Student: Which surface does this nanobody cover? The target is a ribosomally synthesized peptide with a nif11-like leader, from Sphingomonadaceae. Here are the starting sequences, numbered straight along each chain rather than by an antibody scheme.
Target: MEDRKHIHDFVHRLWQSPELRARFEADAGAVLAEQGFAEAECALLLDGEFPALGELGMHPLAQMVYSLARNPQIADQISFGDYLEDLE
Starting nanobody: QVQLQESGGGLVQAGGSLRLSCAASGSIISRGFNGWYRQAPGKQRELVAAIMPDGFTLYANSVKGRFTISRDNAANTVYLQMNSLKPEDTAVYYCNVLYPRGGGRYEMYWGQGTQVTVSS

In silico complex, binder last:
Amino acid sequence: MEDRKHIHDFVHRLWQSPELRARFEADAGAVLAEQGFAEAECALLLDGEFPALGELGMHPLAQMVYSLARNPQIADQISFGDYLEDLE
Amino acid sequence: QVQLQESGGGLVQAGGSLRLSCAASGSIISRGFNGWYRQAPGKQRELVAAIMPDGFTLYANSVKGRFTISRDNAANTVYLQMNSLKPEDTAVYYCNVLYPRGGGRYEMYWGQGTQVTVSS
Repeated sequence: MEDRKHIHDFVHRLWQSPELRARFEADAGAVLAEQGFAEAECALLLDGEFPALGELGMHPLAQMVYSLARNPQIADQISFGDYLEDLE
Repeated sequence: QVQLQESGGGLVQAGGSLRLSCAASGSIISRGFNGWYRQAPGKQRELVAAIMPDGFTLYANSVKGRFTISRDNAANTVYLQMNSLKPEDTAVYYCNVLYPRGGGRYEMYWGQGTQVTVSS
């Protein structure tokens, strides 16, 4: 399994689930720990700025989707179509 | 306090071109993730194009090769050049800025939208 696939799968789940987005907004650290990310990975995801996300090897689309997902009110209004299916 | 204002929309025949502008009233373009979204009636707002602070660009598959996003940091303005327009490009186009606030938090700015109508 490629390192970034686990991260991209999490971003996909975060986008697909309003409940997960709400939990992530409430306690991002707890959610990341549940997903099995290593401590260094959690620190970069919690930092959340584009340089940190790039250090994780995230595709630029995944970086944007992750950032938008942290604003759950807007997520239901936006469609990425088939974009996320191209992440590997 | 900071506002985004889109301009450049209008009515155009299929095959034509338009250039959208998004001017910011404050200095938020250079360090932000800048995007253009569009919303057709009865549909969700969808990403069309985006440019990251490092200059990397993203495009929806439906617009690749036809649209170009760019920015002018000195002018606090983001552009969307739209060529070879099709009737299915008809929508209200919104610019968006995700501006970092630190700590993994972002402030989100939206413009009021500009209508693009492409007639066949």

Tutor: It covers a mostly helical face with a greasy middle, made of the target's F50, P60, L61, M64 and L68. Beside it lie I74 and I78, then a loop through S79, F80, D82 and Y83. Polar and charged residues such as E25, D47, E49, Q63, S67, R70 and D86 surround the grease. In the starting design, the binder's F33 and M52 pack on F50, F56 and L58 on P60, and M108 on I74, while its framework meets I78 and the loop. Structures and binding effects alike are model predictions, and experiments might show something different.

Student: Start with M108P, in CDR3. M108 packs on the target's I74. What does proline do there?

Tutor: This mutant comes out level with the working design in the prediction, so the starting sequence stays. P108 still packs on I74, and the binder's L58 picks up M64. Keeping a nonpolar contact probably explains the small effect.

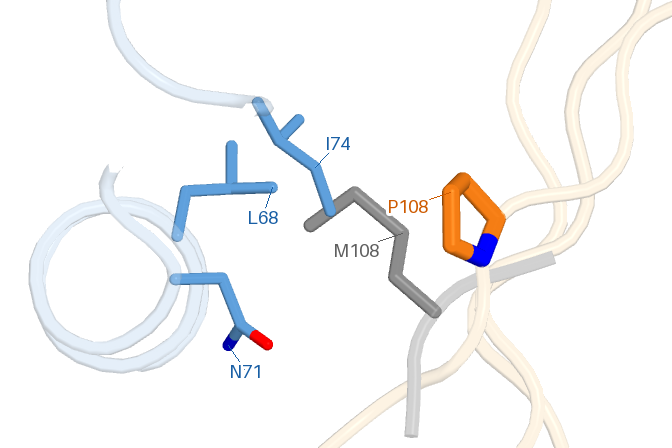
Close-up of M108P, with the old side chain gray, the new one orange, and the target's L68, N71 and I74 blue. Throughout, dashed lines are the polar contacts of just the one model drawn; only those that persist from model to model count as bonds in the text.

Student: Next is F33Y, in CDR1. F33 packs on the target's F50 and M64, and tyrosine keeps the ring while adding a hydroxyl.

Tutor: Predicted affinity is about the same, and the working design is unchanged. Y33 keeps both contacts and gains an H-bond to Q63, but the binder's M52 loses its packing on F50. The gain and the loss may roughly cancel.

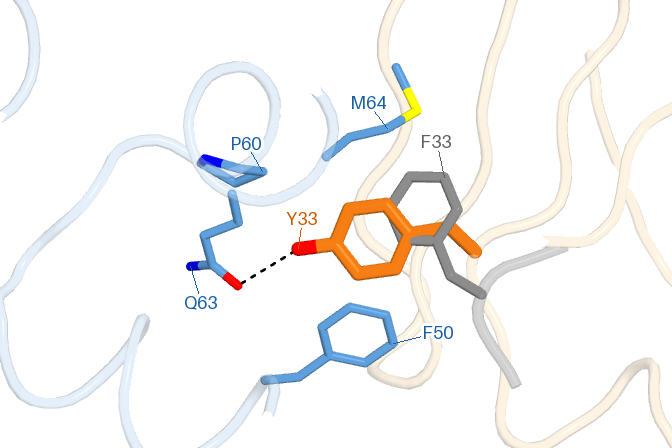
Close-up of F33Y beside the target's F50, P60, Q63 and M64.

Student: Back to position 108 with M108N, which puts a polar side chain where methionine packs on I74.

Tutor: Again there is no real predicted change, and methionine stays. N108 still packs on I74. Since proline and asparagine both do about as well as methionine, this spot seems undemanding.

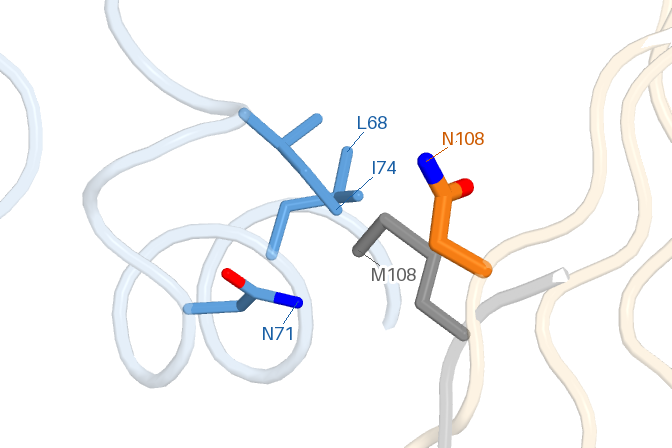
Close-up of M108N beside the target's L68, N71 and I74.

Student: Now a double mutant, F33Y+F56N. F33 packs on F50 and M64, and F56, in CDR2, packs on P60.

Tutor: The pair is predicted to bind about as well as the working design, which is kept. Y33 holds F50 and M64, this time without the H-bond to Q63, while N56 has only slight contact with P60. Asparagine is smaller and more polar than phenylalanine, which fits the weaker contact. The contacts don't show why so little is lost overall.

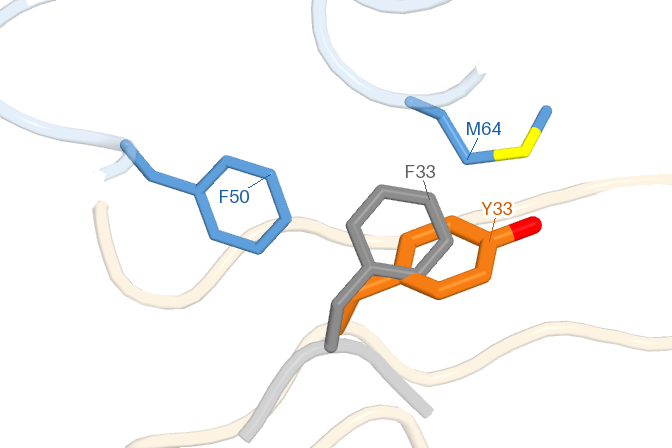
Close-up of F33Y, from the F33Y+F56N mutant, beside the target's F50 and M64.

Student: What about P100S, in CDR3? P100 sits near the target's E49 with little real contact.

Tutor: It ties with the working design in the prediction, and P100 stays. S100 makes an H-bond to E49, as a small polar residue can, but the binder's L58 no longer packs on P60. One may offset the other.

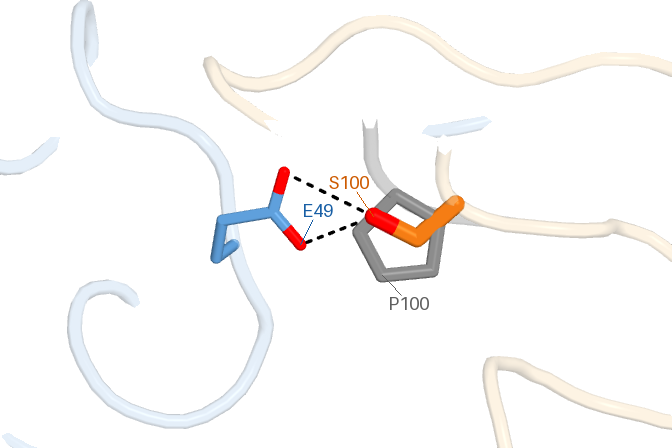
Close-up of P100S beside the target's E49.

Student: Then M52R, in CDR2. M52 packs on F50 and P60, so this trades a greasy side chain for a long, charged one.

Tutor: M52R is predicted to improve binding, by a plain margin, and becomes the working design. R52 still packs on F50 and P60, and its side chain adds H-bonds to Q63 and to the backbone of P60. Arginine is long enough to cover grease and still reach polar partners, which is the likely reason.

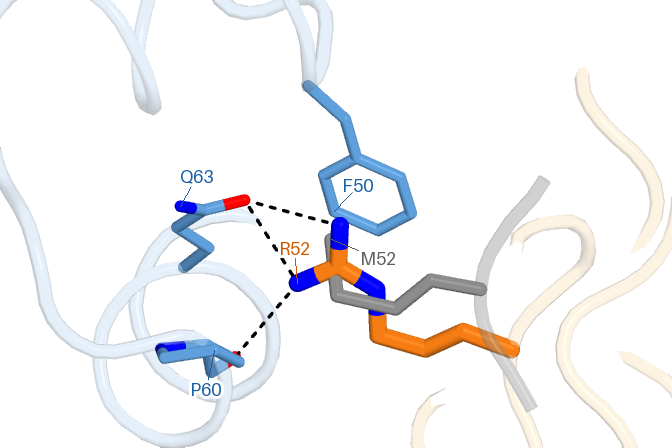
Close-up of M52R beside the target's F50, P60 and Q63.

Student: With R52 in place, take Y106H, in CDR3. Y106 packs on the target's S67, and its backbone H-bonds to N71.

Tutor: Predicted affinity hardly moves, so Y106 remains. H106 has only slight contact with S67 and N71, perhaps because histidine is smaller. Why that costs so little isn't clear from the contacts.

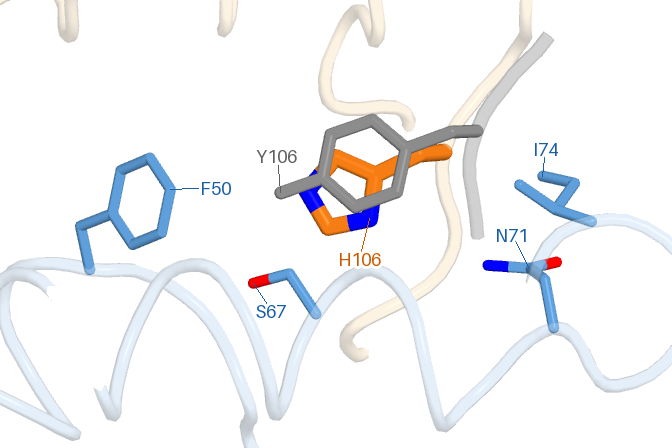
Close-up of Y106H beside the target's F50, S67, N71 and I74.

Student: Y59V, at the edge of CDR2, removes an aromatic ring. Y59 is close to the target's Y83 but makes little of it.

Tutor: The two designs are predicted to be equivalent, and Y59 stays. V59 has the same slight contact with Y83. Nearby, F33 gains S67 and L68, while R52 swaps P60 for M64. A side chain that contributes little can probably be trimmed at little cost.

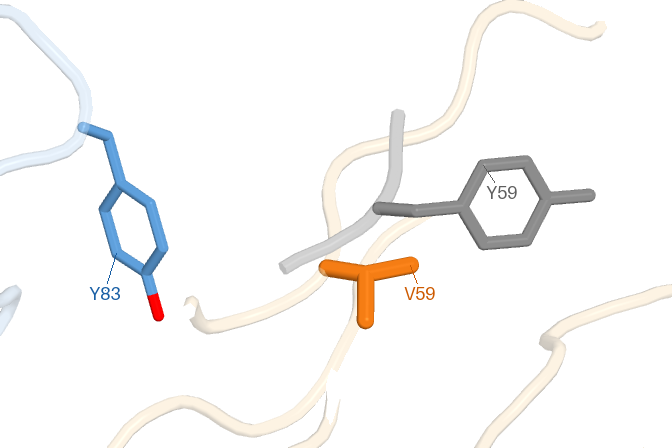
Close-up of Y59V beside the target's Y83.

Student: Consider F56Y, then. F56 packs on P60, and tyrosine is a near match.

Tutor: This one also lands level in the prediction, and the working design carries on as it was. Y56 packs on P60 just as F56 did, although R52 loses its packing there. The similar size and aromatic ring probably account for the similar result.

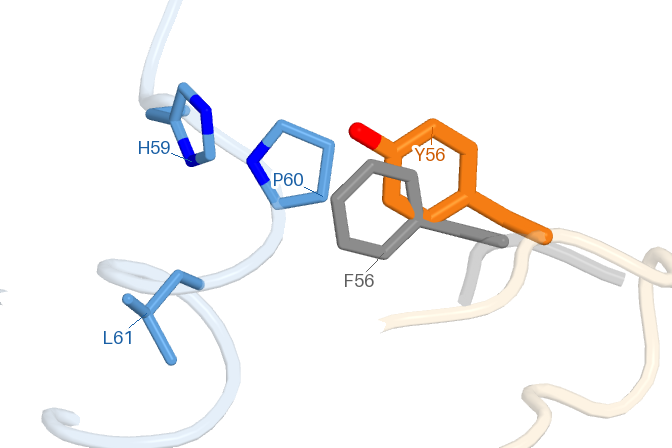
Close-up of F56Y beside the target's H59, P60 and L61.

Student: F33H returns to CDR1, swapping a greasy ring that packs on F50 and M64 for a more polar one.

Tutor: No clear predicted difference, so F33 is kept. H33 holds F50 but drops M64, as a smaller, more polar ring might. Elsewhere the binder's N61 gains an H-bond to D86, which may compensate.

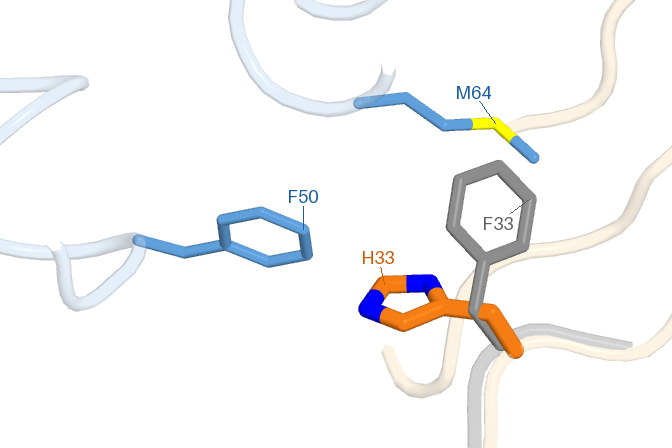
Close-up of F33H beside the target's F50 and M64.

Student: And F56V, which keeps position 56 greasy but loses the ring that packs on P60?

Tutor: It performs about the same in the prediction, and F56 stays. V56 still packs on P60, though the backbone of the binder's A60 loses its H-bond to Y83. A nonpolar side chain of either size seems able to cover P60.

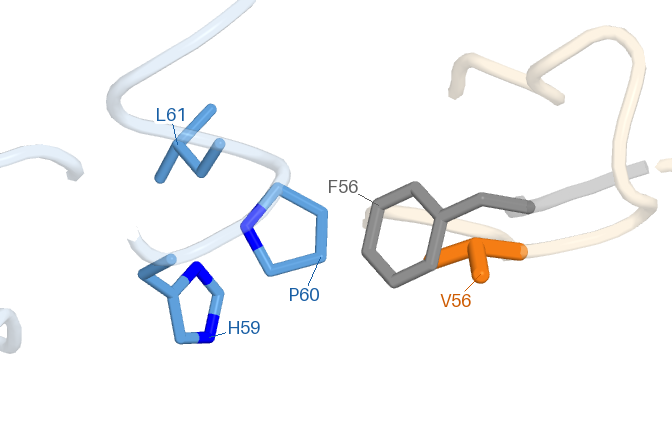
Close-up of F56V beside the target's H59, P60 and L61.

Student: L58R, also in CDR2, puts a positive charge where leucine packs on the target's L61.

Tutor: Predicted affinity is much higher, and L58R joins M52R in the working design. R58 packs on L61, M64 and F80, its side chain H-bonds to the backbone of D82, and it forms a salt bridge with D86. Some framework contacts with Y83 disappear. The likely reason is charge: arginine can pair with acidic D86, and leucine cannot.

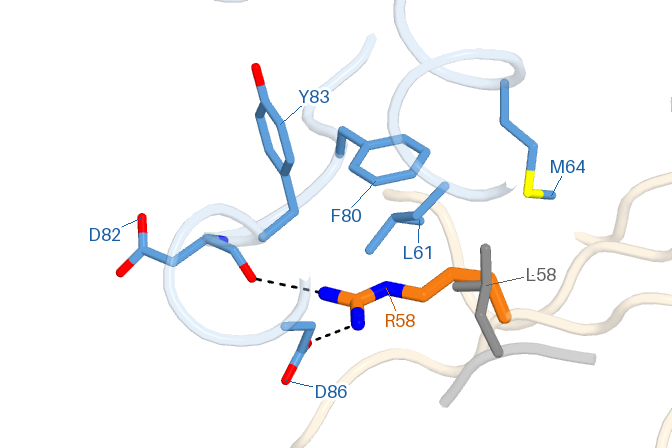
Close-up of L58R beside the target's L61, M64, F80, D82, Y83 and D86.

Student: Now a CDR3 pair, L98N+M108N. L98 has slight contact with L68, and M108 packs on Q73 and I74.

Tutor: The double mutant comes out plainly ahead in the prediction, and both mutations are carried forward. N98 H-bonds to S67 and packs on L68, while N108 keeps I74. The binder's R31 also forms a salt bridge with E49. The new polar contacts probably help, but the pair was not separated in this design. M108N alone was neutral earlier, in a different background, so the credit can't be assigned.

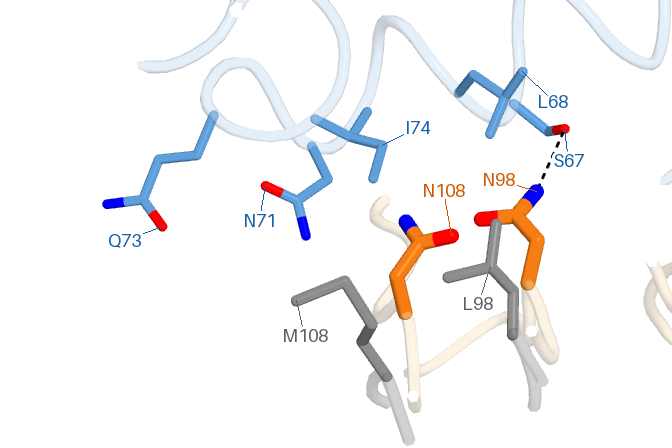
Close-up of L98N and M108N beside the target's S67, L68, N71, Q73 and I74.

Student: N98T tests that new asparagine, which H-bonds to S67 and packs on L68. Threonine is polar too.

Tutor: It falls far behind in the prediction, so N98 stays. T98 has only slight contact with L68 and N71, the whole pose shifts, and R58 loses its H-bond to the backbone of D82. Polarity alone seems not to be enough, and threonine's shorter side chain may be the problem.

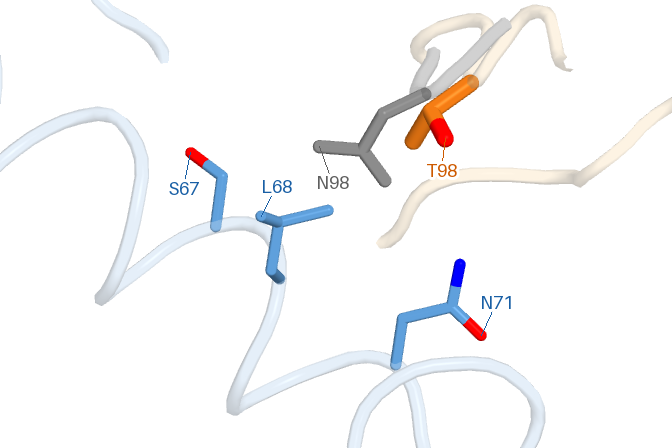
Close-up of N98T beside the target's S67, L68 and N71.

Student: Arginine served at 52 and 58, so what of F56R? F56 now packs on H59, P60, L61 and M64.

Tutor: This mutant is predicted to impair binding severely, and F56 is retained. The model can't place R56 with any confidence, so its contacts can't be read. One plausible reason is that F56's neighbors are largely nonpolar and include no acid to pair with a positive charge.

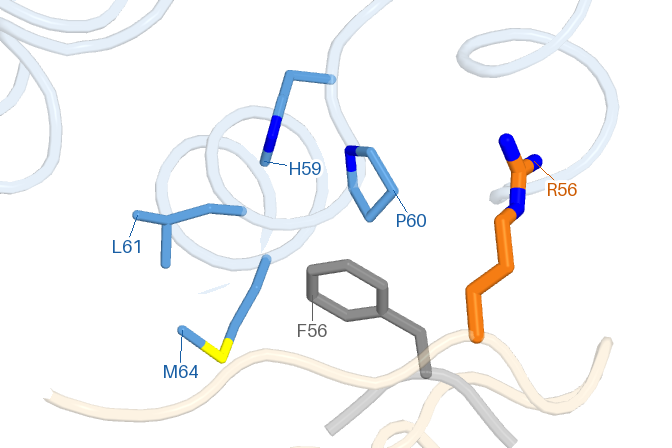
Close-up of F56R beside the target's H59, P60, L61 and M64.

Student: P100E puts an acid where proline packs on the target's E49.

Tutor: Predicted affinity drops sharply, and P100 stays. E100 still packs on E49, but two negative charges now sit close together, and their repulsion is the likely cause. R58 also loses its H-bond to the backbone of D82.

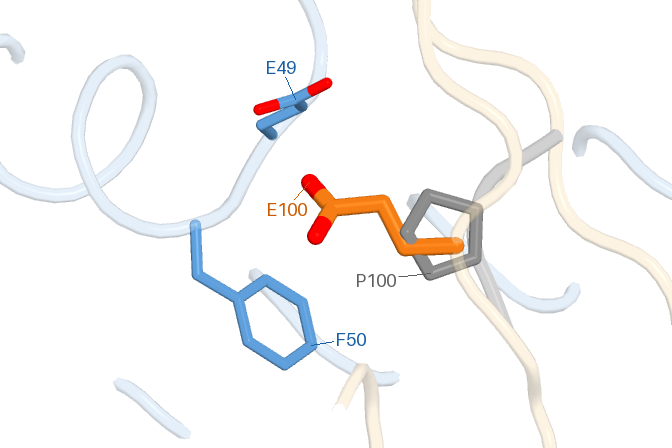
Close-up of P100E beside the target's E49 and F50.

Student: G104P, in CDR3, replaces the most flexible residue with a rigid one. The backbone of G104 H-bonds to the target's R70.

Tutor: The prediction puts it far behind, and glycine is kept. P104 has only slight contact with E25, and the H-bond to R70 is gone. R31 loses its salt bridge with E49, and R105 its contacts with E25. Proline's rigidity probably doesn't suit this part of the loop.

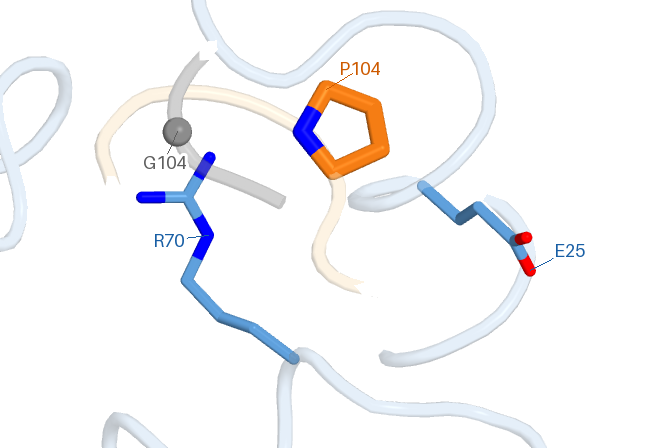
Close-up of G104P beside the target's E25 and R70, with the old binder laid onto the new pose.

Student: Another double, G32E+R58H. G32, in CDR1, has slight contact with F50. R58 packs on L61 and Y83, H-bonds to the backbone of D82 and pairs with D86.

Tutor: Together they are predicted to weaken binding greatly, and neither is adopted. E32 finds no steady partner on the target. H58 packs on L61 and D86 but loses the H-bond and the salt bridge. Histidine's shorter, less positive side chain may explain part of this, though the pair leaves the blame unassigned.

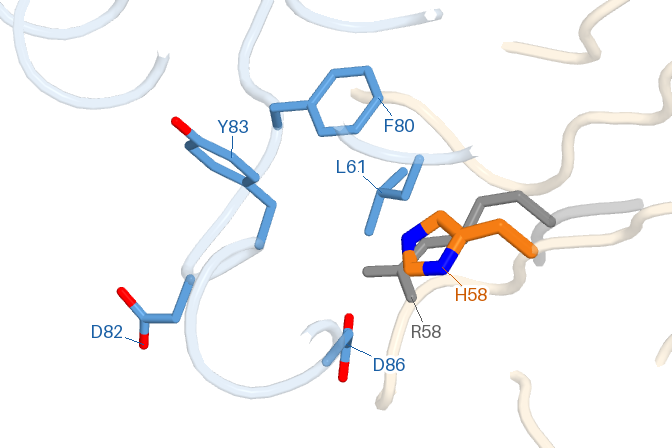
Close-up of R58H, from the G32E+R58H mutant, beside the target's L61, F80, D82, Y83 and D86.

Student: R58L changes that position alone, returning it to leucine.

Tutor: It too is much worse in the prediction, so R58 stays. L58 packs on F80 and Y83 but cannot replace the H-bond to D82 or the salt bridge with D86. Grease alone seems a poor substitute for charge here.

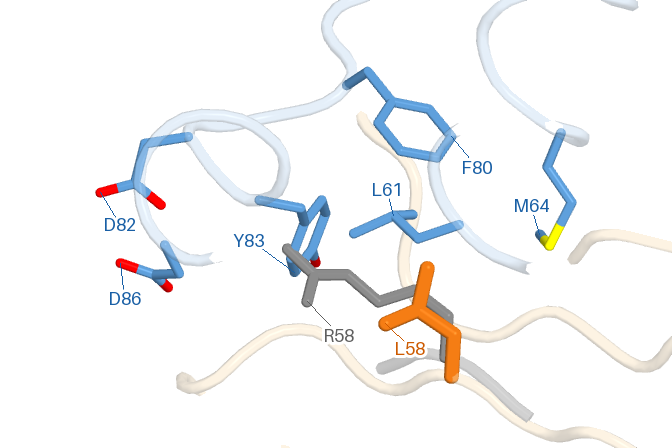
Close-up of R58L beside the target's L61, M64, F80, D82, Y83 and D86.

Student: So which design stands at the end?

Tutor: The overall best is the starting nanobody with M52R+L58R+L98N+M108N, predicted to bind far better than the start.
Final nanobody: QVQLQESGGGLVQAGGSLRLSCAASGSIISRGFNGWYRQAPGKQRELVAAIRPDGFTRYANSVKGRFTISRDNAANTVYLQMNSLKPEDTAVYYCNVNYPRGGGRYENYWGQGTQVTVSS

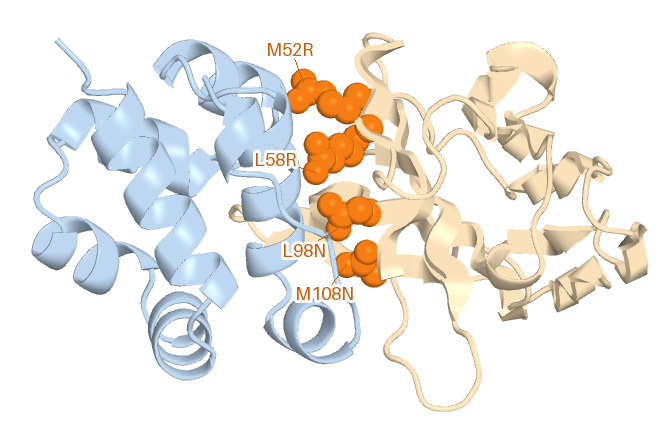
The whole final complex, target pale blue and binder pale orange, with the side chains that differ from the start, R52, R58, N98 and N108, as orange spheres.

Student: What does this target want from a binder, then?

Tutor: The predictions favor long, positive side chains that cover grease and also reach polar partners. Position 58 is the clearest case: arginine gains greatly over leucine, and going back loses it, with D86 the likely partner. Arginine at 52 also helps, packing on F50 and P60 while H-bonding to Q63.

Position 98 favors asparagine over threonine, near S67 and L68, though its gain over leucine came only alongside M108N. Position 108 itself tolerates methionine, proline or asparagine over I74.

An aromatic ring at 33 suits F50, and phenylalanine, tyrosine and histidine are predicted to do about equally well. At 56, phenylalanine, tyrosine and valine all cover P60, and asparagine passed in a double mutant, but arginine looks costly. Those milder swaps were tried in earlier versions of the design, so they may not be as harmless in the final one.

Avoid a negative charge at 100, facing E49, where proline and serine are both tolerated. Keep glycine at 104, since proline there is predicted to be very damaging. The broader lesson is to place positive charge where an acid can meet it, and not to assume that an arginine that helps at one position will help at its neighbor.